The target is a SnoaL-like domain-containing protein from an unclassified Rhodococcus, and the sequence shown may be just one domain of it.

Target sequence: MMTVPSSVTRLEAAINSHNAEEIAACFSLDYVSEVPQYPVRNFIGRETVERNWTKLLARTPDLRARVLRSAINGGEVWSEWEMEGSTTDGAPAVIAGPVIWRTDADGLISWARFYLDPVTSDPTPLP

Starting nanobody (VHH): EVQLVESGGGLVQAGGSLRLSCVASGISVRTSALAWYRQPPGNERDWVATILLGLTGYADSVKGRFTVSRDNAKNTLYLQMNSLEPEDTATYYCWDPRRNIWGQGTLVTVSS

The predicted pose of the binder on its target:
Amino acid sequence: MMTVPSSVTRLEAAINSHNAEEIAACFSLDYVSEVPQYPVRNFIGRETVERNWTKLLARTPDLRARVLRSAINGGEVWSEWEMEGSTTDGAPAVIAGPVIWRTDADGLISWARFYLDPVTSDPTPLP
Amino acid sequence: EVQLVESGGGLVQAGGSLRLSCVASGISVRTSALAWYRQPPGNERDWVATILLGLTGYADSVKGRFTVSRDNAKNTLYLQMNSLEPEDTATYYCWDPRRNIWGQGTLVTVSS
């Protein structure tokens, strides 16, 4: 499939505009966000999308996002993301991973599972 | 197969209280995001409340009056509705946002 779903292109553009309100506008009022590996990051509601992205954009003012690939499976949209930039102290910041979501009848993201994580150059190798 | 079955609707006077139930099968209410929606007569479905693990969220129109909860042993989601108003009249639905599965609904009528 060569066509990128419109919810994916809209969110990518909103992130790259560095406007947390535009990012939040891609999500429904009742949005449910799941982060399966870090459940403490779960949240409900568009307001929290805006709050979280405001913090991230302030911390990483040069953040750029790219969608590497996407697919539709039934009613789900799957996409693979990379985001990169620098923190305000100059350290590199890279985030990568897939995201799975559904859109509502208005095309807004109403439910998602986020598997984004920082890319690390951890000097301790895994076993 | 996932099923959601609502019950507990009925006729209630303004100012009264009612508790709705949504019995789930094929999923666990303990670990699943589940929501209540309502559809007033002749209108679109409106979000009411959501529960996910220890988190709850509410629409502004119901905050302070409605409480969503669950009983993990009975695999049941509840909506406690207090201080009911005629504007709360609707068919109430239970919804699994991850799977996009809806119950059949239960009618609540609030008379003035």

The site spans strands carrying Val32, Glu34, Glu76, Arg102, Trp111 and Arg113, and loops carrying Asp30 and Asn42 to Gly45. The binder starts with CDR2 against the target's Asn42 and Ile44, CDR3 against Arg102, Trp111 and Arg113, and framework residues Tyr37 and Trp47 against Asp30. Numbering is sequential along each chain, without an antibody scheme.

All structures here are computer models, and every effect on binding is predicted from them rather than measured. Each trial swaps binder residues in the template, the best design so far.

## Trial 1: positions 52 and 57

Q: In CDR2, Leu52 rests on the target's Asn42, and Gly57 grazes Ile44. Would Leu52 to Phe with Gly57 to Met be a predicted gain or loss for binding?

A: A gain, and this becomes the template. Phe52 spreads over the target's Val32, Glu34, Asn42 and Ile44, while Met57 lies on Ile44 and Gly45. Larger nonpolar side chains probably cover this surface more fully, though neither swap can be credited alone.

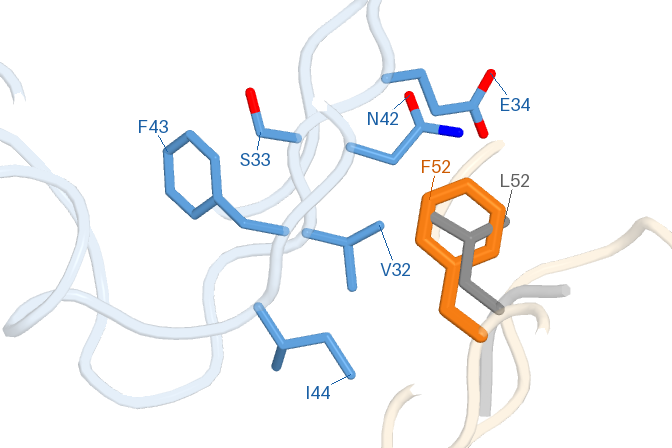
Leu52 to Phe near the target's Val32, Glu34, Asn42 and Ile44, with the old side chain gray, the new one orange and target residues blue. The close-ups each come from a single predicted structure, whose polar contacts are dashed; the text follows the consensus of the predictions, so the two can differ.

## Trial 2: position 97

Q: Pro97 in CDR3 only brushes the target's Val32, Arg102 and Trp111. With Pro97 to Thr, is the binder predicted to be more or less sticky?

A: Less sticky in the model. Thr97 does settle against Val32 and Trp111, so its contacts do not explain the decline.

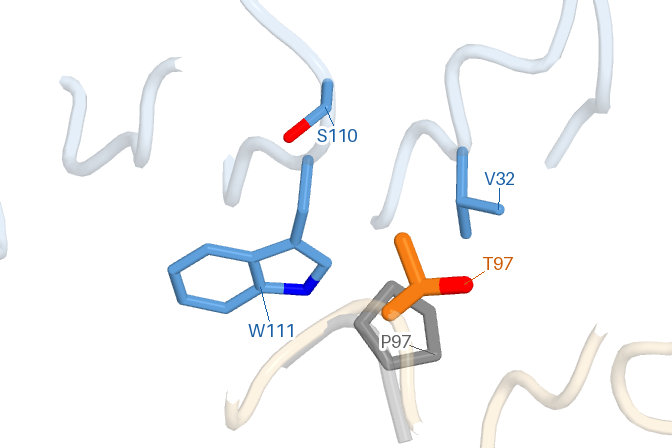
Pro97 to Thr, with the target's Val32, Ser110 and Trp111.

## Trial 3: position 97

Q: Pro97 still sits loosely by the target's Val32, Arg102 and Trp111. How is Pro97 to Tyr predicted to fare against the template?

A: It fares better and is carried forward. Tyr97 packs against Asp30, Val32 and Trp111 and hydrogen-bonds to Asp30's side chain and backbone. The binder's Arg98 also gains a salt bridge to the target's Glu76. Tyrosine likely suits this spot because its ring covers nonpolar surface while its hydroxyl reaches a polar partner.

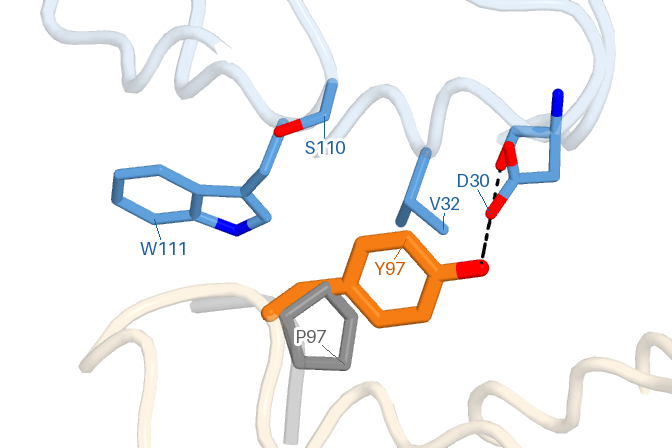
Pro97 to Tyr, with the target's Asp30, Val32 and Trp111.

## Trial 4: position 98

Q: Arg98 pairs with the target's Glu76, lies on Trp111 and makes a backbone hydrogen bond to Arg102, but sits near the like-charged Arg113. Would Arg98 to Tyr be a predicted gain or loss?

A: A large loss. The model finds no reliable binding arrangement, so new contacts cannot be read. Tyrosine cannot form the salt bridge, which may outweigh any relief from repulsion by Arg113.

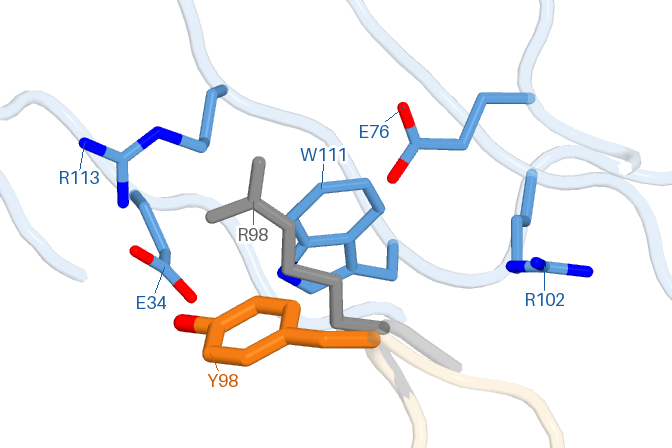
Arg98 to Tyr, laid onto the template's pose, with the target's Glu76, Arg102, Trp111 and Arg113.

## Trial 5: position 97

Q: Tyr97 hydrogen-bonds to the target's Asp30 and covers Val32 and Trp111. Is Tyr97 to Gln expected to make the binder more or less sticky?

A: Much less sticky, by prediction. Gln97 hydrogen-bonds to the backbone at Asp30 and Ser110 and touches Val32, but lets go of Trp111 and Asp30's side chain. Hydrogen bonds alone apparently cannot replace the ring.

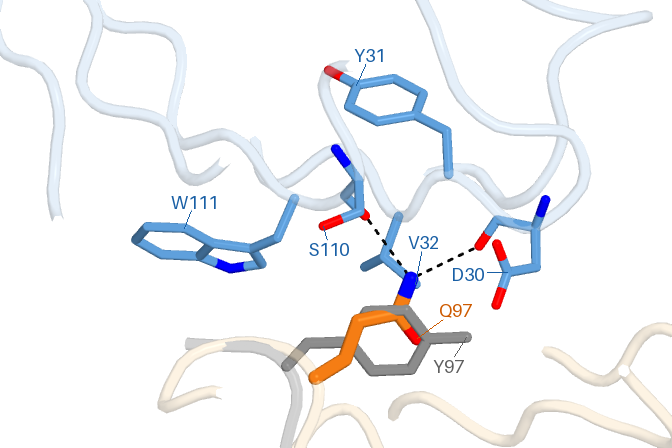
Tyr97 to Gln, with the target's Asp30, Val32, Ser110 and Trp111.

## Trial 6: position 97

Q: Tyr97 spans the target's Asp30, Val32 and Trp111. How does Tyr97 to Asn fare in the prediction?

A: Far worse. Asn97 keeps Val32 and Trp111 and adds a backbone hydrogen bond to Arg102, but seems too short to reach Asp30. The binder's Arg98 also loses its salt bridge.

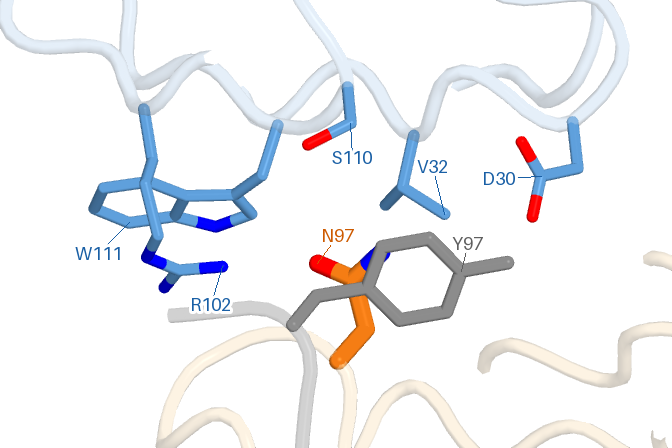
Tyr97 to Asn, with the target's Asp30, Val32, Arg102 and Trp111.

## Trial 7: position 98

Q: Arg98 lies on the target's Trp111, near both acidic Glu76 and basic Arg113. Would Arg98 to Asp be a gain or a loss for modelled binding?

A: A large loss, with no dependable pose. Aspartate might in principle attract Arg113, but it is short and would probably repel Glu76.

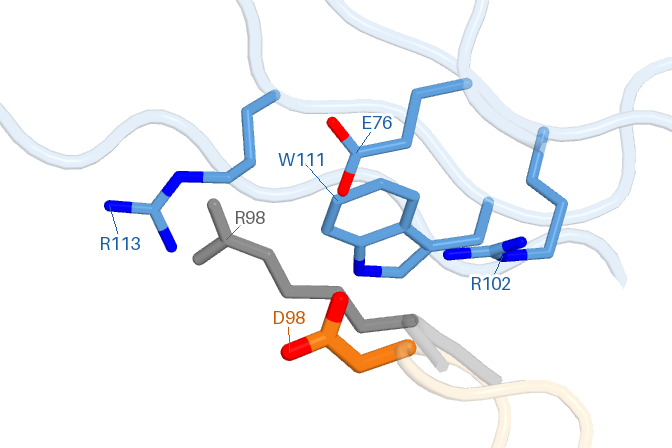
Arg98 to Asp, with the target's Glu76, Arg102, Trp111 and Arg113.

## Trial 8: position 55

Q: Leu55 in CDR2 nestles against the target's Asn42, Phe43 and Ile44. With Leu55 to Tyr, does predicted stickiness rise or fall?

A: It falls. Tyr55 keeps Phe43 and Ile44 and hydrogen-bonds to Asn42's backbone. However, the binder's Tyr37 loses its hydrogen bond to Asp30, and Met57 leaves Ile44. The bulkier ring may shift the binder's seating.

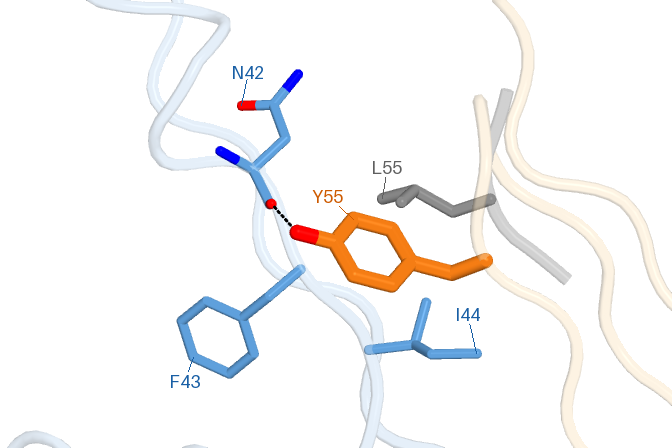
Leu55 to Tyr, with the target's Asn42, Phe43 and Ile44.

## Trial 9: position 97

Q: Tyr97 bonds to the target's Asp30 while resting on Val32 and Trp111. How is Tyr97 to Asp expected to compare with the template?

A: It fares far worse, and the model cannot place the binder with confidence. Removing the ring and putting a negative charge near Asp30 are both plausible causes.

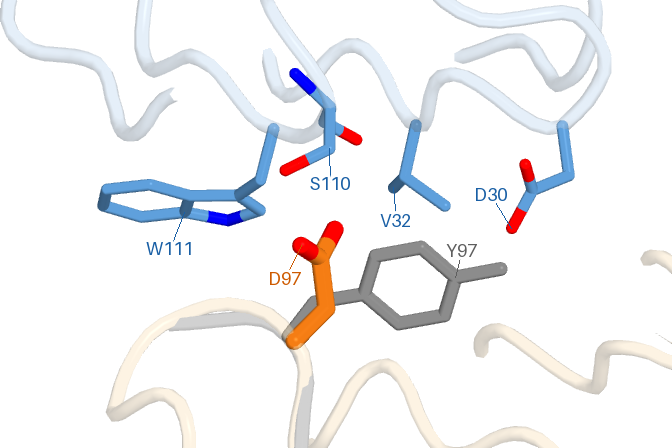
Tyr97 to Asp, laid onto the template's pose, with the target's Asp30, Val32 and Trp111.

## Trial 10: positions 98 and 100

Q: Arg98 contacts the target's Glu76, Arg102 and Trp111, and Asn100 leans on Arg102. Would Arg98 to Trp with Asn100 to Glu be a predicted gain or loss?

A: A large loss, with no trustworthy pose. Removing Arg98 fits the earlier results at that position, but the effect of Glu100 cannot be separated out.

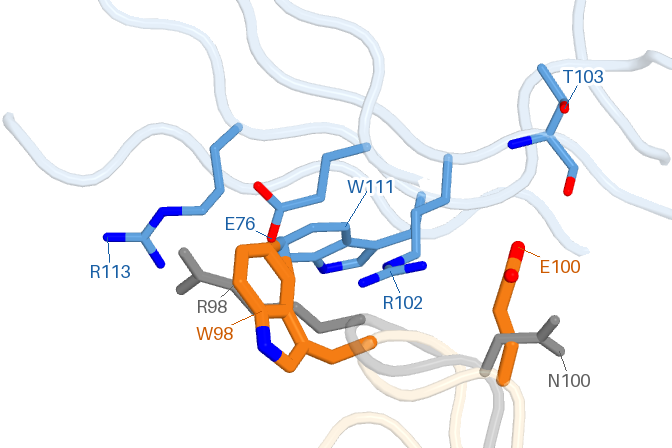
Arg98 to Trp and Asn100 to Glu, with the target's Glu76, Arg102, Thr103 and Trp111.

## Trial 11: position 33

Q: Ala33 in CDR1 touches the target's Val32. With Ala33 to Asp, is the modelled binder more or less sticky?

A: Much less sticky in the prediction, which yields no convincing complex. Burying a charge against Val32, near the target's acidic Glu34, is likely costly.

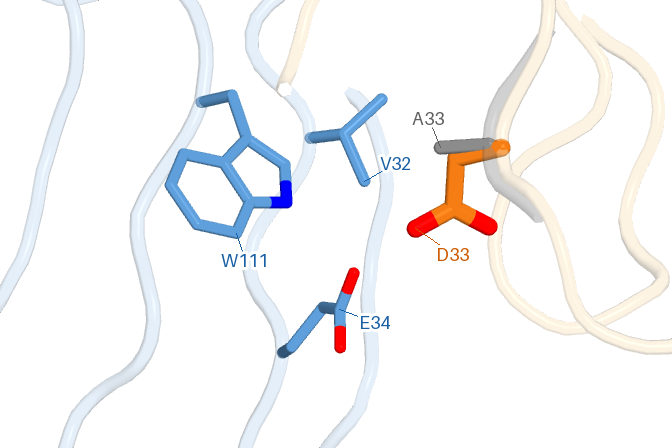
Ala33 to Asp, laid onto the template's pose, with the target's Val32, Glu34 and Trp111.

## Trial 12: positions 53 and 98

Q: Leu53 skims the target's Asn42, and Arg98 holds Glu76, Arg102 and Trp111. How is Leu53 to Trp with Arg98 to Thr predicted to fare?

A: Far worse. Trp53 still only skims Asn42. Thr98 keeps Arg102 and Trp111 and hydrogen-bonds to Glu34, but the salt bridge to Glu76 is gone. That is a plausible cause, though the swaps are not tested separately.

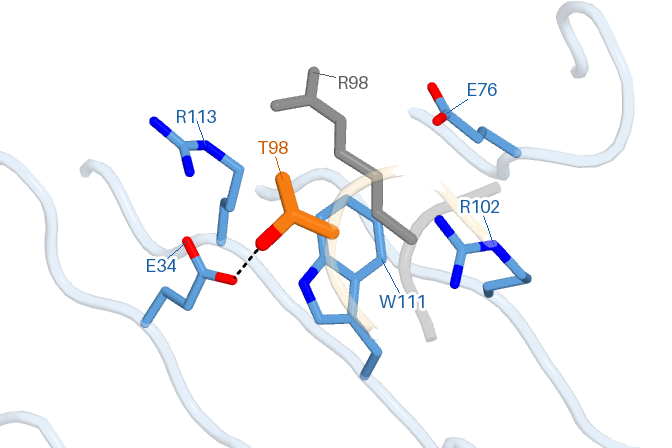
Arg98 to Thr, with the target's Glu34, Glu76, Arg102 and Trp111.

## Trial 13: position 52

Q: Phe52 covers the target's Val32, Glu34 and Asn42. Would Phe52 to Met be a gain or a loss for predicted binding?

A: A large loss. Met52 touches Val32, Asn42 and Ile44 but not Glu34. The binder's Ala33 comes off Val32, and Trp47 comes off Leu29 and Asp30. A broad, rigid ring may seat the binder better than a flexible chain.

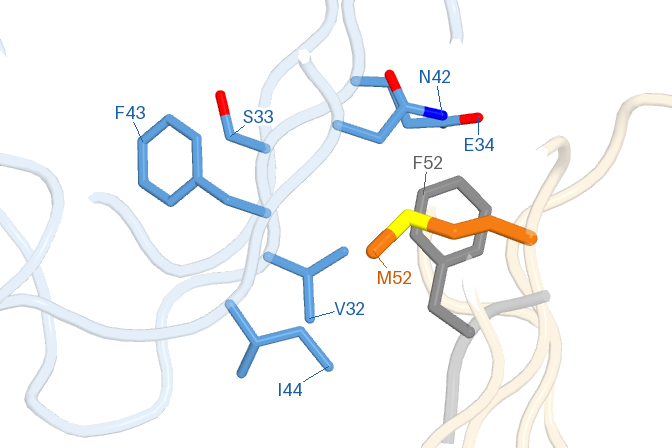
Phe52 to Met, with the target's Val32, Glu34, Asn42 and Ile44.

## Trial 14: position 55

Q: Leu55 lies along the target's Asn42, Phe43 and Ile44. Is Leu55 to Phe predicted to leave the binder more or less sticky?

A: Less sticky in the model. Phe55 meets the same residues, but the binder's Tyr37 loses its bond to Asp30, Thr50 leaves Ile44, and Arg98 loses its salt bridge. As with tyrosine, a ring here seems to disturb contacts elsewhere.

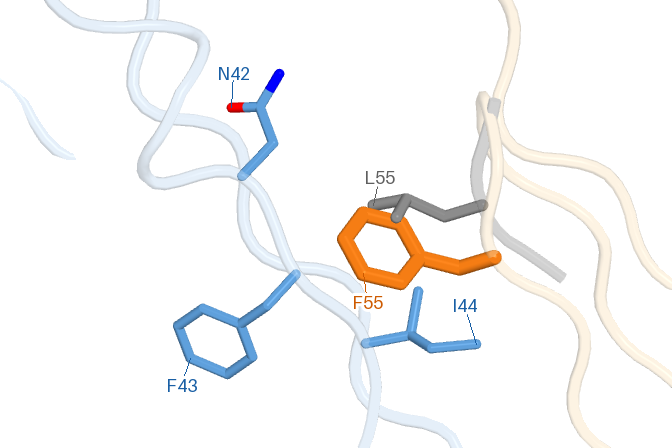
Leu55 to Phe, with the target's Asn42, Phe43 and Ile44.

## Trial 15: position 100

Q: Asn100 in CDR3 leans on the target's Arg102. How does Asn100 to Gln fare in the model?

A: It fares better and becomes the template. Gln100 stays on Arg102 and adds a hydrogen bond to the backbone of Thr103, probably because it reaches one carbon farther. The binder's Tyr97 gives up its bond to Asp30's backbone but keeps the one to the side chain.

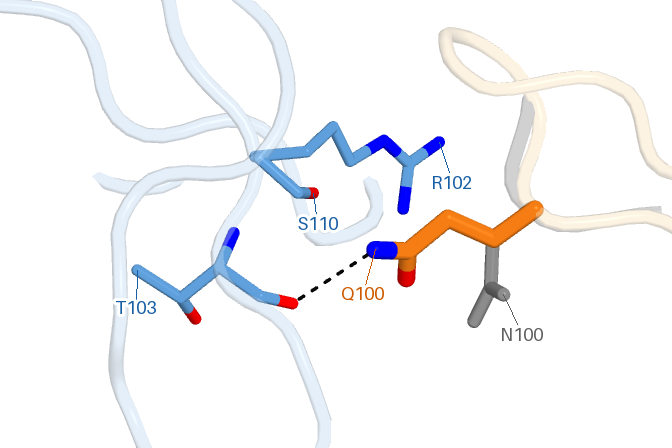
Asn100 to Gln, with the target's Arg102, Thr103 and Ser110.

## Trial 16: position 97

Q: Tyr97 bonds to the target's Asp30 and packs against Val32 and Trp111. Would Tyr97 to Pro, the starting residue, be a predicted gain or loss?

A: A large loss. Pro97 makes only glancing contact with Val32, Arg102, Ser110 and Trp111, and the binder's Arg98 loses its salt bridge. This suggests that Tyr97 both fills space and helps position its neighbor.

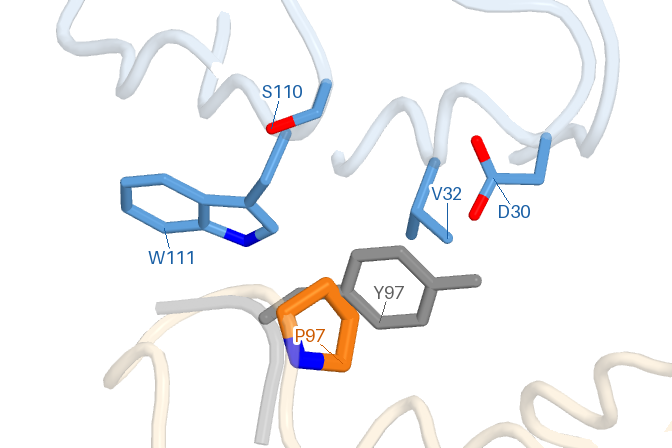
Tyr97 to Pro, with the target's Asp30, Val32 and Trp111.

## Trial 17: positions 52 and 57

Q: Phe52 covers the target's Val32, Glu34 and Asn42, and Met57 covers Ile44 and Gly45. With Phe52 to Leu and Met57 to Leu, does predicted stickiness rise or fall?

A: It falls sharply. Leu52 keeps only Val32, and Leu57 only Ile44. The binder's Ala33 leaves Val32, and Tyr37 loses its bond to Asp30. Reduced coverage is the likely reason, though each swap's share is unknown.

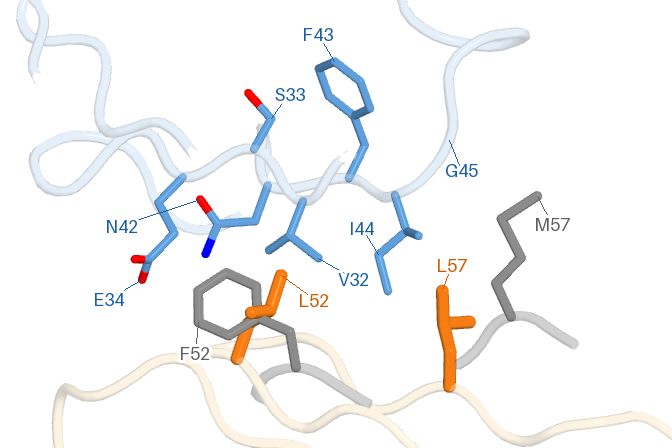
Phe52 to Leu and Met57 to Leu, with the target's Val32, Glu34, Asn42, Ile44 and Gly45.

## Trial 18: position 55

Q: Leu55 rests on the target's Asn42, Phe43 and Ile44. How is Leu55 to Lys predicted to fare against the template?

A: Far worse. Lys55 touches only Asn42, and the binder's Arg98 loses its salt bridge. A charged side chain is probably a poor partner for Phe43 and Ile44.

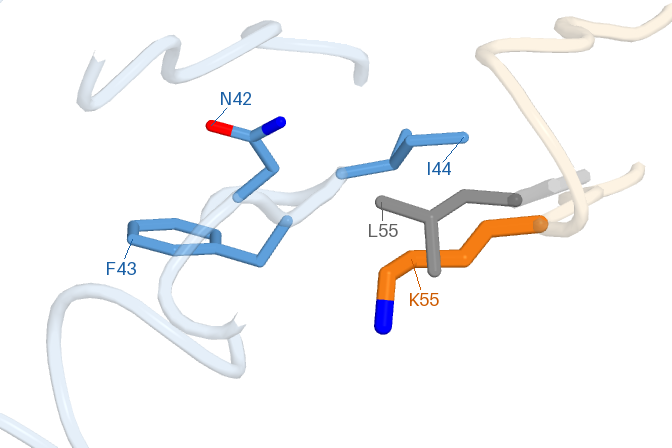
Leu55 to Lys, with the target's Asn42, Phe43 and Ile44.

## What this target wants

The best design comes from trial 15 and carries Leu52 to Phe, Gly57 to Met, Pro97 to Tyr and Asn100 to Gln. Its modelled interface is confident, and its predicted binding is far better than the starting design's.

Final sequence: EVQLVESGGGLVQAGGSLRLSCVASGISVRTSALAWYRQPPGNERDWVATIFLGLTMYADSVKGRFTVSRDNAKNTLYLQMNSLEPEDTATYYCWDYRRQIWGQGTLVTVSS

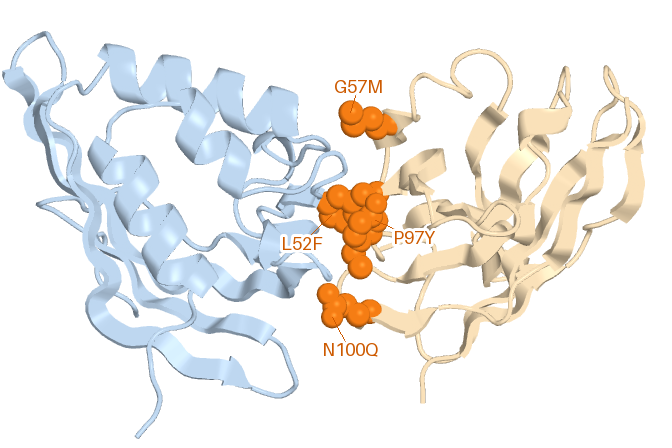
The final complex, with the target pale blue, the binder pale orange and the side chains that differ from the start as orange spheres.

In CDR3, the predictions favor tyrosine at 97, with a ring for the target's Val32 and Trp111 and a hydroxyl for Asp30. They favor arginine at 98, long and positive enough to pair with Glu76 despite nearby Arg113. At 100, they prefer glutamine, which reaches the backbone of Thr103.

In CDR2, they favor nonpolar coverage of the right shape: phenylalanine at 52 over the target's Val32, Glu34 and Asn42, and leucine at 55 along Asn42 to Ile44. Methionine at 57 covers Ile44 and Gly45, though it is never tested alone. The binder's small Ala33 stays against Val32, while Tyr37 and Trp47 hold Asp30.

The predictions argue against aspartate at 33, 97 or 98, smaller residues at 97, replacing Arg98 or Phe52, and rings or lysine at 55. They favor a new contact mainly when the rest of the interface stays in place.